# Designing a minibinder against a BrnT family toxin

This site on a bacterial BrnT family toxin mixes acidic side chains, exposed hydrophobic groups and stretches of loop backbone. A binder has to cover the nonpolar surface while compensating nearby polar groups for the water they lose. All structures and effects on binding described here come from computation, and none has been measured.

Target sequence: MNERLPKDPLESCVGFEWDEWNAKKNWDRHAVTPEEAEDVFFNDPLIVRSESPSKGREKRYWALGQTSNGRRLFVVFTVRRKLVRVISVRDQNRRENEAYSRYEEKNP

Starting minibinder, 86 residues: DELEKQKVLREINRIFMKISYIFRKLKKSKKGKKIAEKKKKEHEELLKKAEEIVKKYASLKEYKKVLKEHEKVLKEREKELKEVEQ

The predicted pose of the binder on its target:
């Protein structure tokens, strides 16, 4: 229904799915383990946004969040059959960190 | 009531995801792996219960009961994880 806001792609998610290539890439390039990437989804605040509409391409989302020990990450993911698929994850850059901090201040 | 069911279901599913995450952390050690193996069927039953309340159009009371069960299991898994990591 159009009145249901589709801006919470995590509403029906029940788990994660990892592509071995993406897991290795995220570690090799950014030293982020799958466990750290997943941990982000369980800590507040978590900012989730959809990317601009794309034609014929899988819908992508990005998230700003933090691990249980405070590592601030930027995560790009998709959702397939109720599973979160992390495509890429890295530490937040300066602009992202500032935005995240402002969000935390408004939502203590 | 349907909006409230959706909110409860979202929380049920989020808790299930967190239990699954804990299982993967447990499996990193021999002690934790044994715990994960022993609790595998319980985990599968939680998923089935969440799916069943949606399929049978269960009442809000039933949704909240399933949520409470998930919360209880999460607390147990968190305690077990802390013990393994200490």
């Amino acid at each position: 229904m159009n009145e249901r806001l589709p801006k919470d792609p995590l509403e029906s998610c029940v788990g994660f799915e990892w592509d071995e290539w993406n897991a290795k890439k995220n570690w090799d390039r950014h030293a982020v383990t799958p466990e750290e990437a997943e941990d982000v989804f369980f800590n507040d605040p978590l900012i989730v946004r959809s990317e601009s509409p794309s034609k014929g391409r899988e819908k992508r989302y990005w998230a700003l969040g933090q691990t249980s020990n405070g590592r601030r990450l930027f995560v790009v993911f998709t959702v397939r059959r109720k599973l979160v698929r992390v495509i890429s994850v890295r530490d937040q850059n300066r602009r992202e960190n500032e935005a995240y901090s402002r969000y935390e201040e408004k939502n203590p | 009531d349907e909006l409230e069911k959706q909110k409860v279901l979202r929380e049920i599913n989020r808790i299930f995801m967190k239990i699954s995450y804990i299982f993967r952390k447990l499996k990193k050690s021999k002690k934790g792996k044994k715990i994960a193996e022993k609790k595998k069927k319980e985990h599968e039953e939680l998923l089935k219960k969440a799916e069943e309340i949606v399929k049978k159009y269960a009442s809000l009371k039933e949704y909240k009961k399933v949520l409470k069960e998930h919360e209880k299991v999460l607390k147990e898994r968190e305690k077990e994880l802390k013990e393994v990591e200490q």

The starting design meets the toxin through its first helix. Each mutant is made from the best design so far and compared with it. Swaps are always in the binder, and the target's residues are marked as such.

## The hydrophobic patch and its polar borders

F16Y, on the first helix, is predicted to diminish binding. The original phenylalanine rests against target V14, whereas the mutant cannot be placed reliably on the toxin. With no new contacts to inspect, the cost of the added hydroxyl is unexplained, and the swap is dropped.

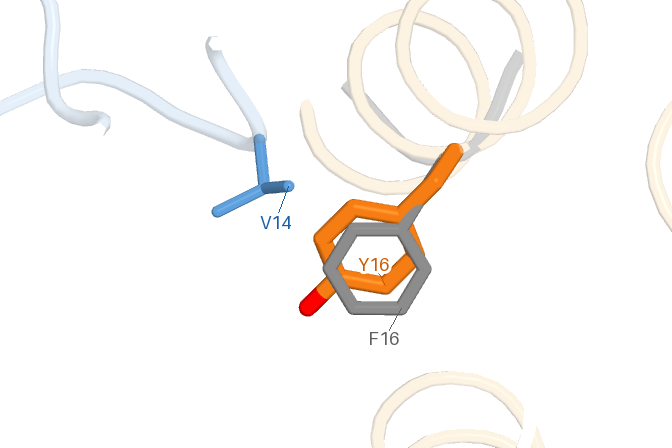
F16Y near target V14, overlaid on the earlier design's pose, with the old side chain in gray, the new one in orange and the target in blue. Only one of the repeated predictions is pictured each time, with dashes for its possible hydrogen bonds; the description keeps to bonds found in a majority of the models.

Y21R is predicted to boost binding. The tyrosine lies against target E35, E38 and F42. Arginine keeps the contact with target F42, forms salt bridges to target E38 and D39, and hydrogen bonds to the backbone of target E35. A long, positive side chain seems to suit this border between aromatic and acidic surface. Although binder K28 loses its salt bridge to target E35, the swap is kept.

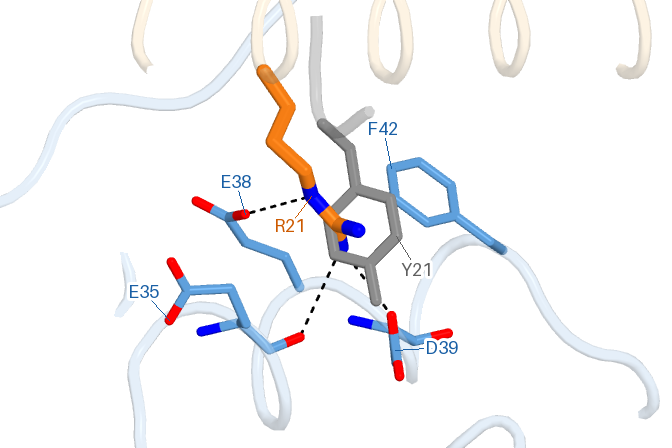
Y21R among target E35, E38, D39 and F42.

With N13S, predicted binding diminishes sharply. Asparagine hydrogen bonds to the backbone of target E11, and the serine mutant has no dependable placement. Serine may be too short to reach the loop, so N13 stays.

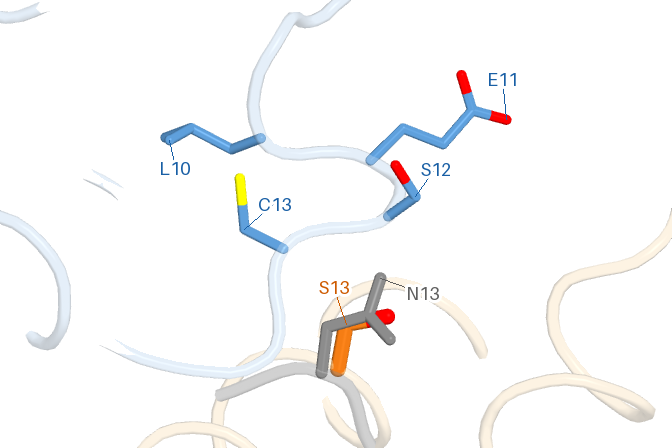
N13S superimposed on the earlier design's pose, beside target L10, E11, S12 and C13.

R14H is expected to diminish binding. Arginine hydrogen bonds to the backbone of target F41, leans on target F42 and pairs with target D44. How the mutant sits is uncertain, but a shorter, mostly neutral histidine probably cannot do all of this. The binder keeps R14.

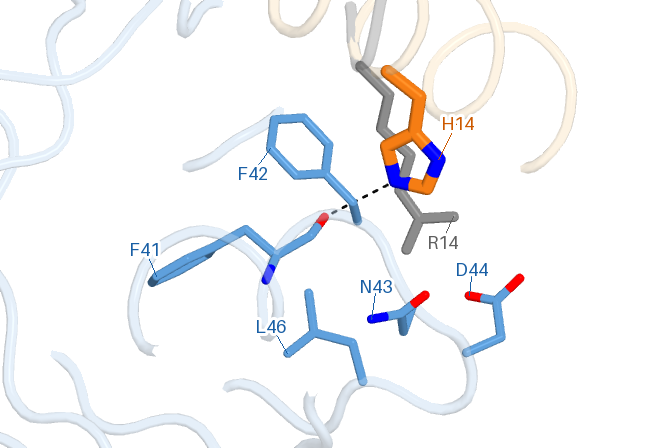
R14H with target F41, F42, N43, D44 and L46.

F16Y, now tried in the design carrying R21, boosts predicted binding and is adopted. The ring touches target V14 before and after. Binder L3 gains contact with target L5 and binder N13 with target V14, while the salt bridges from binder R14 to target D44 and from binder E51 to target K82 disappear. The local contact does not explain the reversal, though R21 may anchor the helix well enough to accommodate tyrosine.

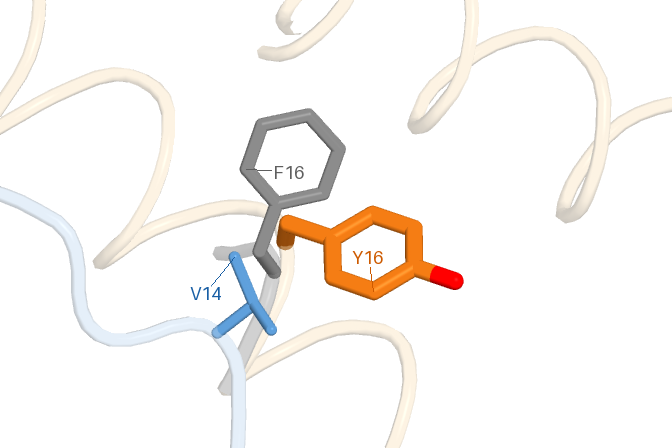
F16Y next to target V14.

## The N-terminal loop and the acidic helix

L9R is predicted to diminish binding greatly. Leucine sits against target E11, and the arginine mutant finds no clear binding position, so it is set aside. A nearby opposite charge is evidently not enough to make a swap favorable.

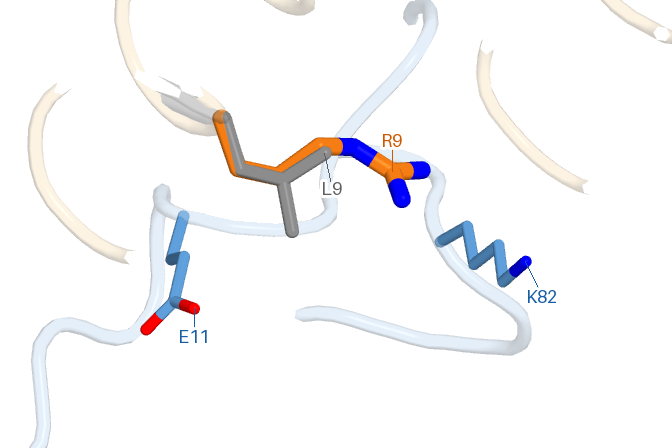
L9R laid over the earlier design's pose, with target E11 and K82.

For E2S+R21P, computed binding diminishes steeply. Binder E2 has no lasting target contact, while R21 engages target E35, E38, D39 and F42. The mutant's placement is unreliable. Proline removes the charge and tends to disrupt a helix, making it the likelier cause, but the swaps are not tested separately. Neither is kept.

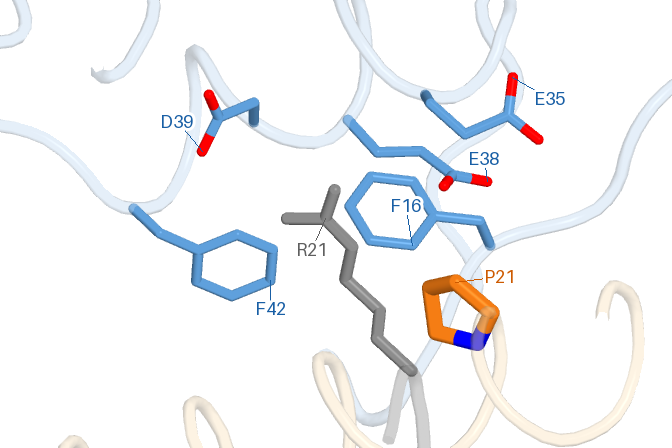
R21P with target F16, E35, E38, D39 and F42.

L9R+S20D is predicted to boost binding, and both swaps carry forward. Where leucine only touches target E11, arginine forms a salt bridge with it and also reaches target S12. Binder Q6 gains a hydrogen bond to target E11 and binder E51 pairs with target K82 again, though binder L3 leaves target L5. Position 20 has no steady target contact as either serine or aspartate. Since L9R alone fares badly in the same background, D20 apparently makes R9 workable, for reasons the contacts do not reveal.

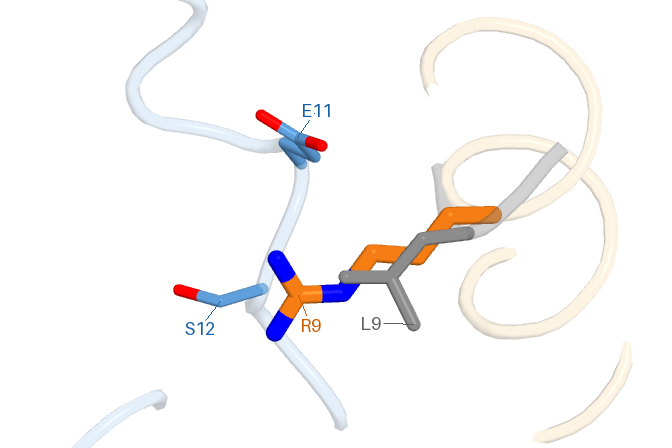
L9R beside target E11 and S12.

The reversion R21Y strongly diminishes modelled binding. Tyrosine lies against target E35, E38 and F42, but gives up arginine's backbone hydrogen bond and its salt bridges to target E38 and D39. Binder K28 regains its bridge to target E35, apparently too little compensation. This supports a role for positive charge at position 21, and R21 remains.

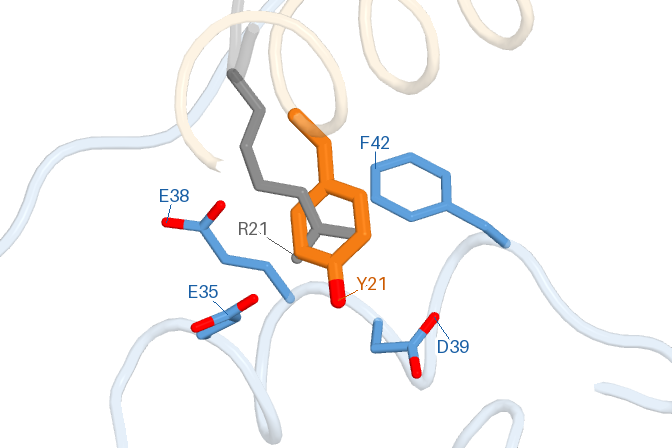
R21Y facing target E35, E38, D39 and F42.

Q6E is expected to diminish binding. Glutamine touches target E11 and hydrogen bonds to it. Glutamate preserves the contact but replaces a hydrogen bond donor with a negative charge close to another. Repulsion and the lost bond plausibly account for the result, and Q6 is retained.

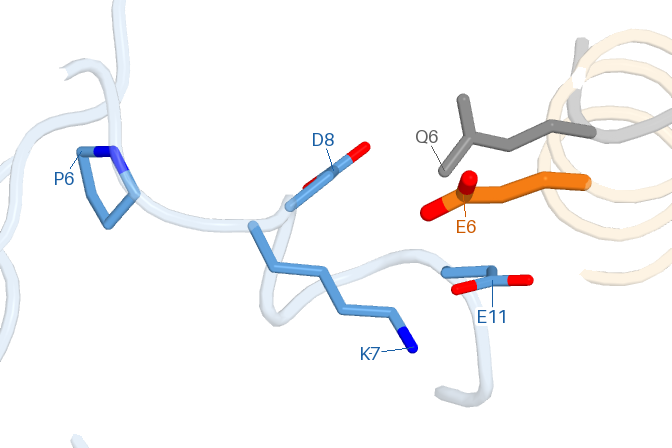
Q6E near target P6, K7, D8 and E11.

## The central patch and the flanking arginines

Together, N13H+M17L boost predicted binding and enter the best design so far. Histidine keeps asparagine's hydrogen bond to the backbone of target E11, adds one to that of target C13, and rests against target E11 and S12. Leucine covers the same patch as methionine: target C13, V14, G15, F16 and F42. Binder D20 now touches target G15 and hydrogen bonds to the backbone of target F16, while binder R14 shifts its backbone bond from target F42 to F41. This mutant alone cannot show which swap helps.

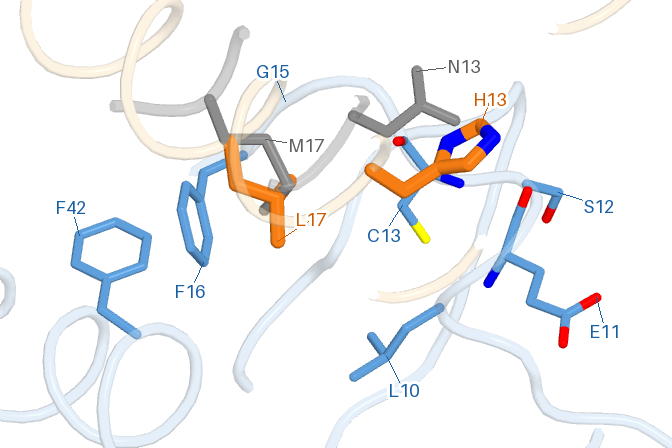
N13H+M17L with target L10, E11, S12, C13, G15, F16 and F42.

R14Y+R21I is predicted to diminish binding severely and is discarded. Both arginines touch target F42, with R14 bridging to target D44 and R21 to target E35, E38 and D39. Their uncharged replacements leave the binder without a well-defined position, probably because it loses electrostatic anchors on both sides of that ring.

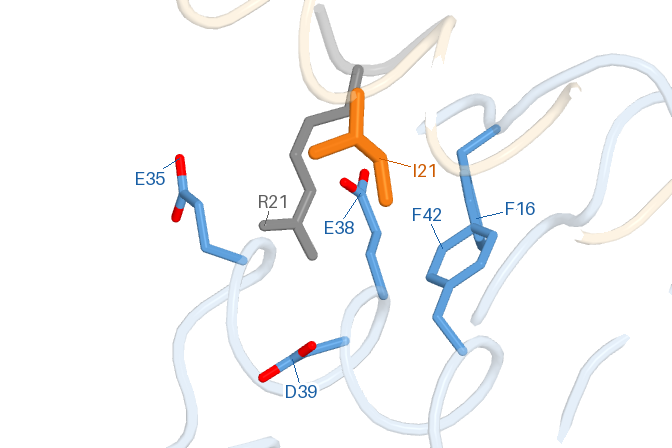
R21I among target F16, E35, E38, D39 and F42.

R14Y on its own also greatly diminishes computed binding. Tyrosine only grazes target D8, L10, F41, F42 and L46, lacking arginine's salt bridge to target D44 and its hydrogen bond to the backbone of target F41. Binder R10 loses its packing against target D8 and L10, and binder D20 its bond to target F16. The ring seems a poor substitute even with R21 present, so R14 stays.

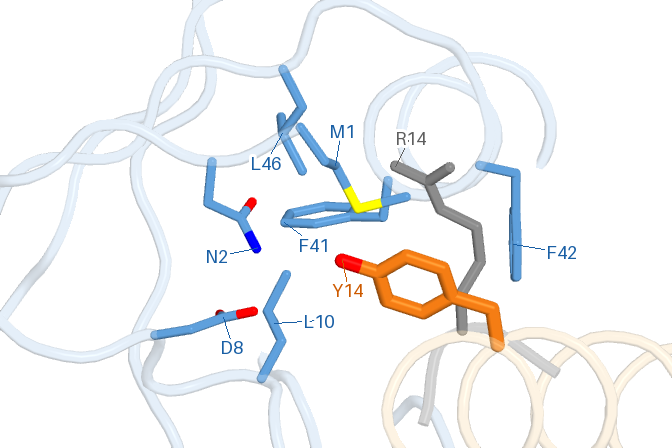
R14Y with target residues including D8, L10, F41, F42 and L46.

With L3F+R9E, binding is expected to diminish markedly. Phenylalanine reaches target E3 and L5, where leucine has no steady contact. At position 9, however, the salt bridge to target E11 becomes a close approach of negative charges, and binder R10 loses contact with target L10. The charge reversal is a plausible cause, though it is not isolated. Both swaps are dropped.

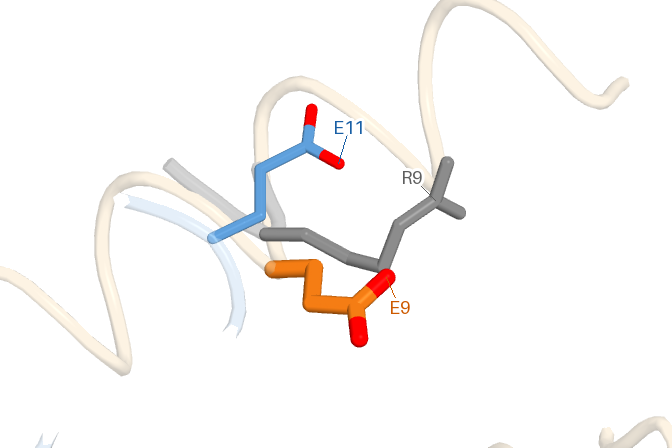
R9E opposite target E11.

## The hydrophobic surface and neighboring loops

L47Y, on the second helix, is predicted to diminish binding. Either side chain touches target V14. Binder R14 gains a hydrogen bond to the backbone of target N43, but binder R10 loses packing against target D8 and L10, and binder R21 its bridge to target E35. The larger ring may nudge the whole interface, and L47 is retained.

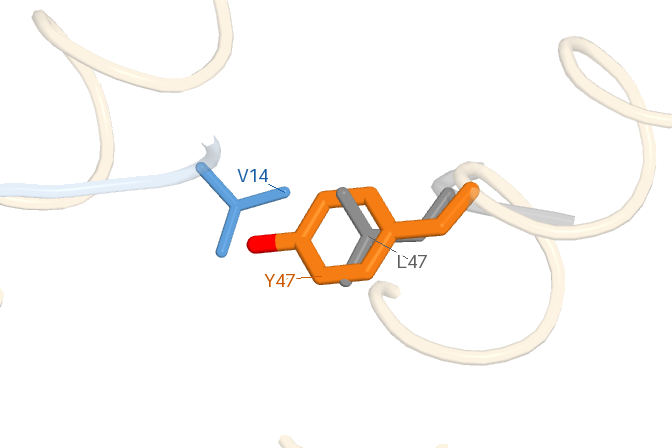
L47Y against target V14.

The reversion L17M boosts modelled binding and is kept. Both residues contact target C13, V14, G15, F16 and F42, so any advantage may lie in how flexible methionine fits that surface. Binder E2, L3 and R10 gain contacts with target L5, P6 and E11, respectively. Binder H13 and R14 lose their bonds to the backbone of target E11 and F41, and binder D20 leaves target G15. The result suggests that histidine supplies the benefit in N13H+M17L.

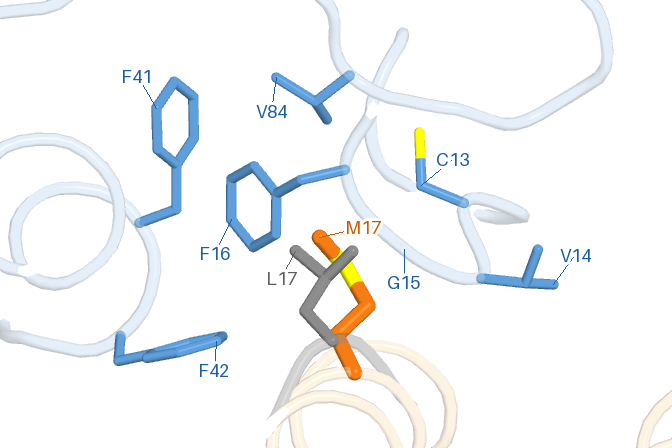
L17M with target C13, V14, G15, F16, F41, F42 and V84.

Predicted binding diminishes with R14I+R24F. Isoleucine still touches target F42, but loses arginine's hydrogen bond to that residue's backbone and its salt bridge to target D44. Phenylalanine makes no lasting contact in place of the bridge from R24 to target E38. Contacts also rearrange along the target's N-terminal loop. Losing either charge could matter, and neither swap is adopted.

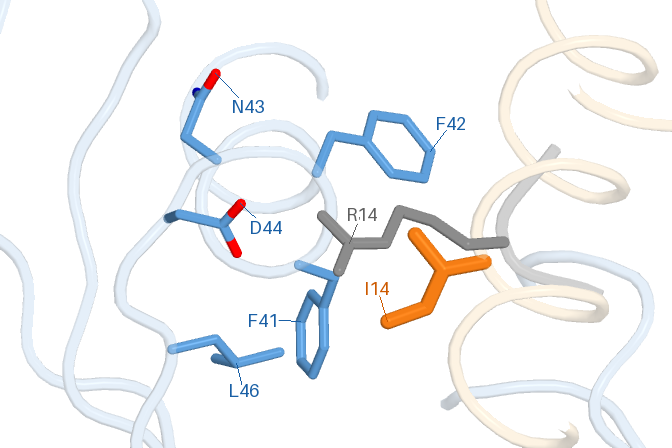
R14I beside target F41, F42, N43, D44 and L46.

H13R+K18S is predicted to diminish binding sharply. Arginine stays against target E11 and S12 but lacks histidine's hydrogen bonds to the backbone of target S12 and C13. Serine, like lysine, touches target F42. Binder Q6 also parts from target E11, and binder L3 from target P6. The lost backbone bonds offer an explanation, although K18S may contribute, and the pair is rejected.

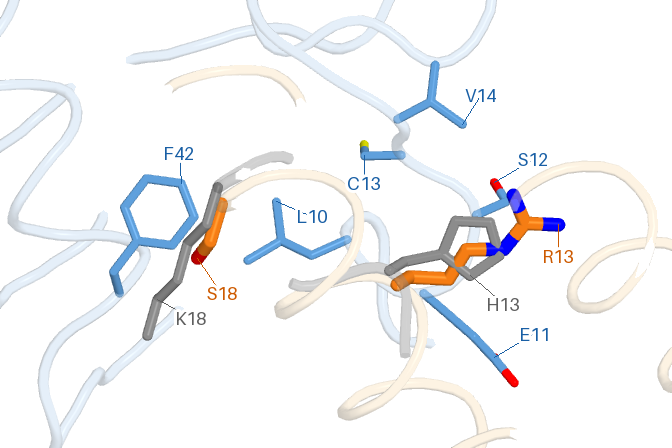
H13R+K18S with target L10, E11, S12, C13, V14 and F42.

## The whole interface

The best design overall is the one produced by L17M. It differs from the start by L9R+N13H+F16Y+S20D+Y21R, a combination predicted to boost binding greatly, and its interface is modelled with confidence.

Final sequence: DELEKQKVRREIHRIYMKIDRIFRKLKKSKKGKKIAEKKKKEHEELLKKAEEIVKKYASLKEYKKVLKEHEKVLKEREKELKEVEQ

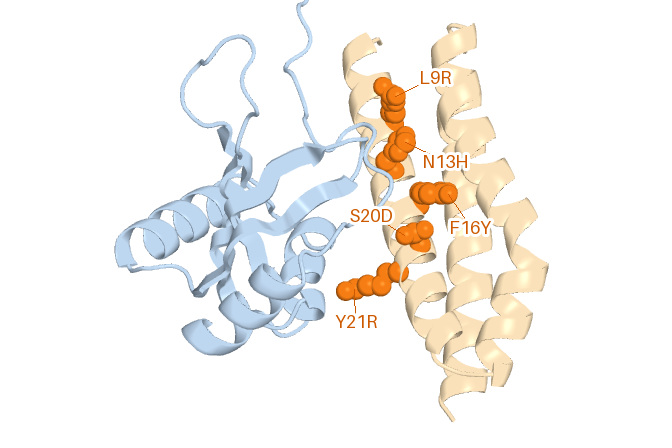
The final complex, with the target in pale blue, the binder in pale orange and the side chains that differ from the start as orange spheres.

The predictions favor a helix with a hydrophobic center and positively charged flanks. In the center, methionine is preferred to leucine at binder position 17, covering target C13 through F16 and F42. Binder Y16 and L47 both rest on target V14.

On one flank, arginine is favored at position 21 for target E38 and D39, and at position 14 for target D44, with both also lying against target F42. Binder R24 and K25 add salt bridges to the acidic helix. Along the target's N-terminal loop, the predictions favor hydrogen bond donors and positive charge: binder Q6 and R9 for target E11, R10 for target D8, and H13 for the backbone of target S12 and C13.

Some preferences depend on context: Y16 helps only once R21 is present, and R9 only alongside D20. The predictions argue against acidic side chains facing target E11, replacing R14 or R21, serine at position 13, tyrosine at position 47 and, probably, proline within the binding helix.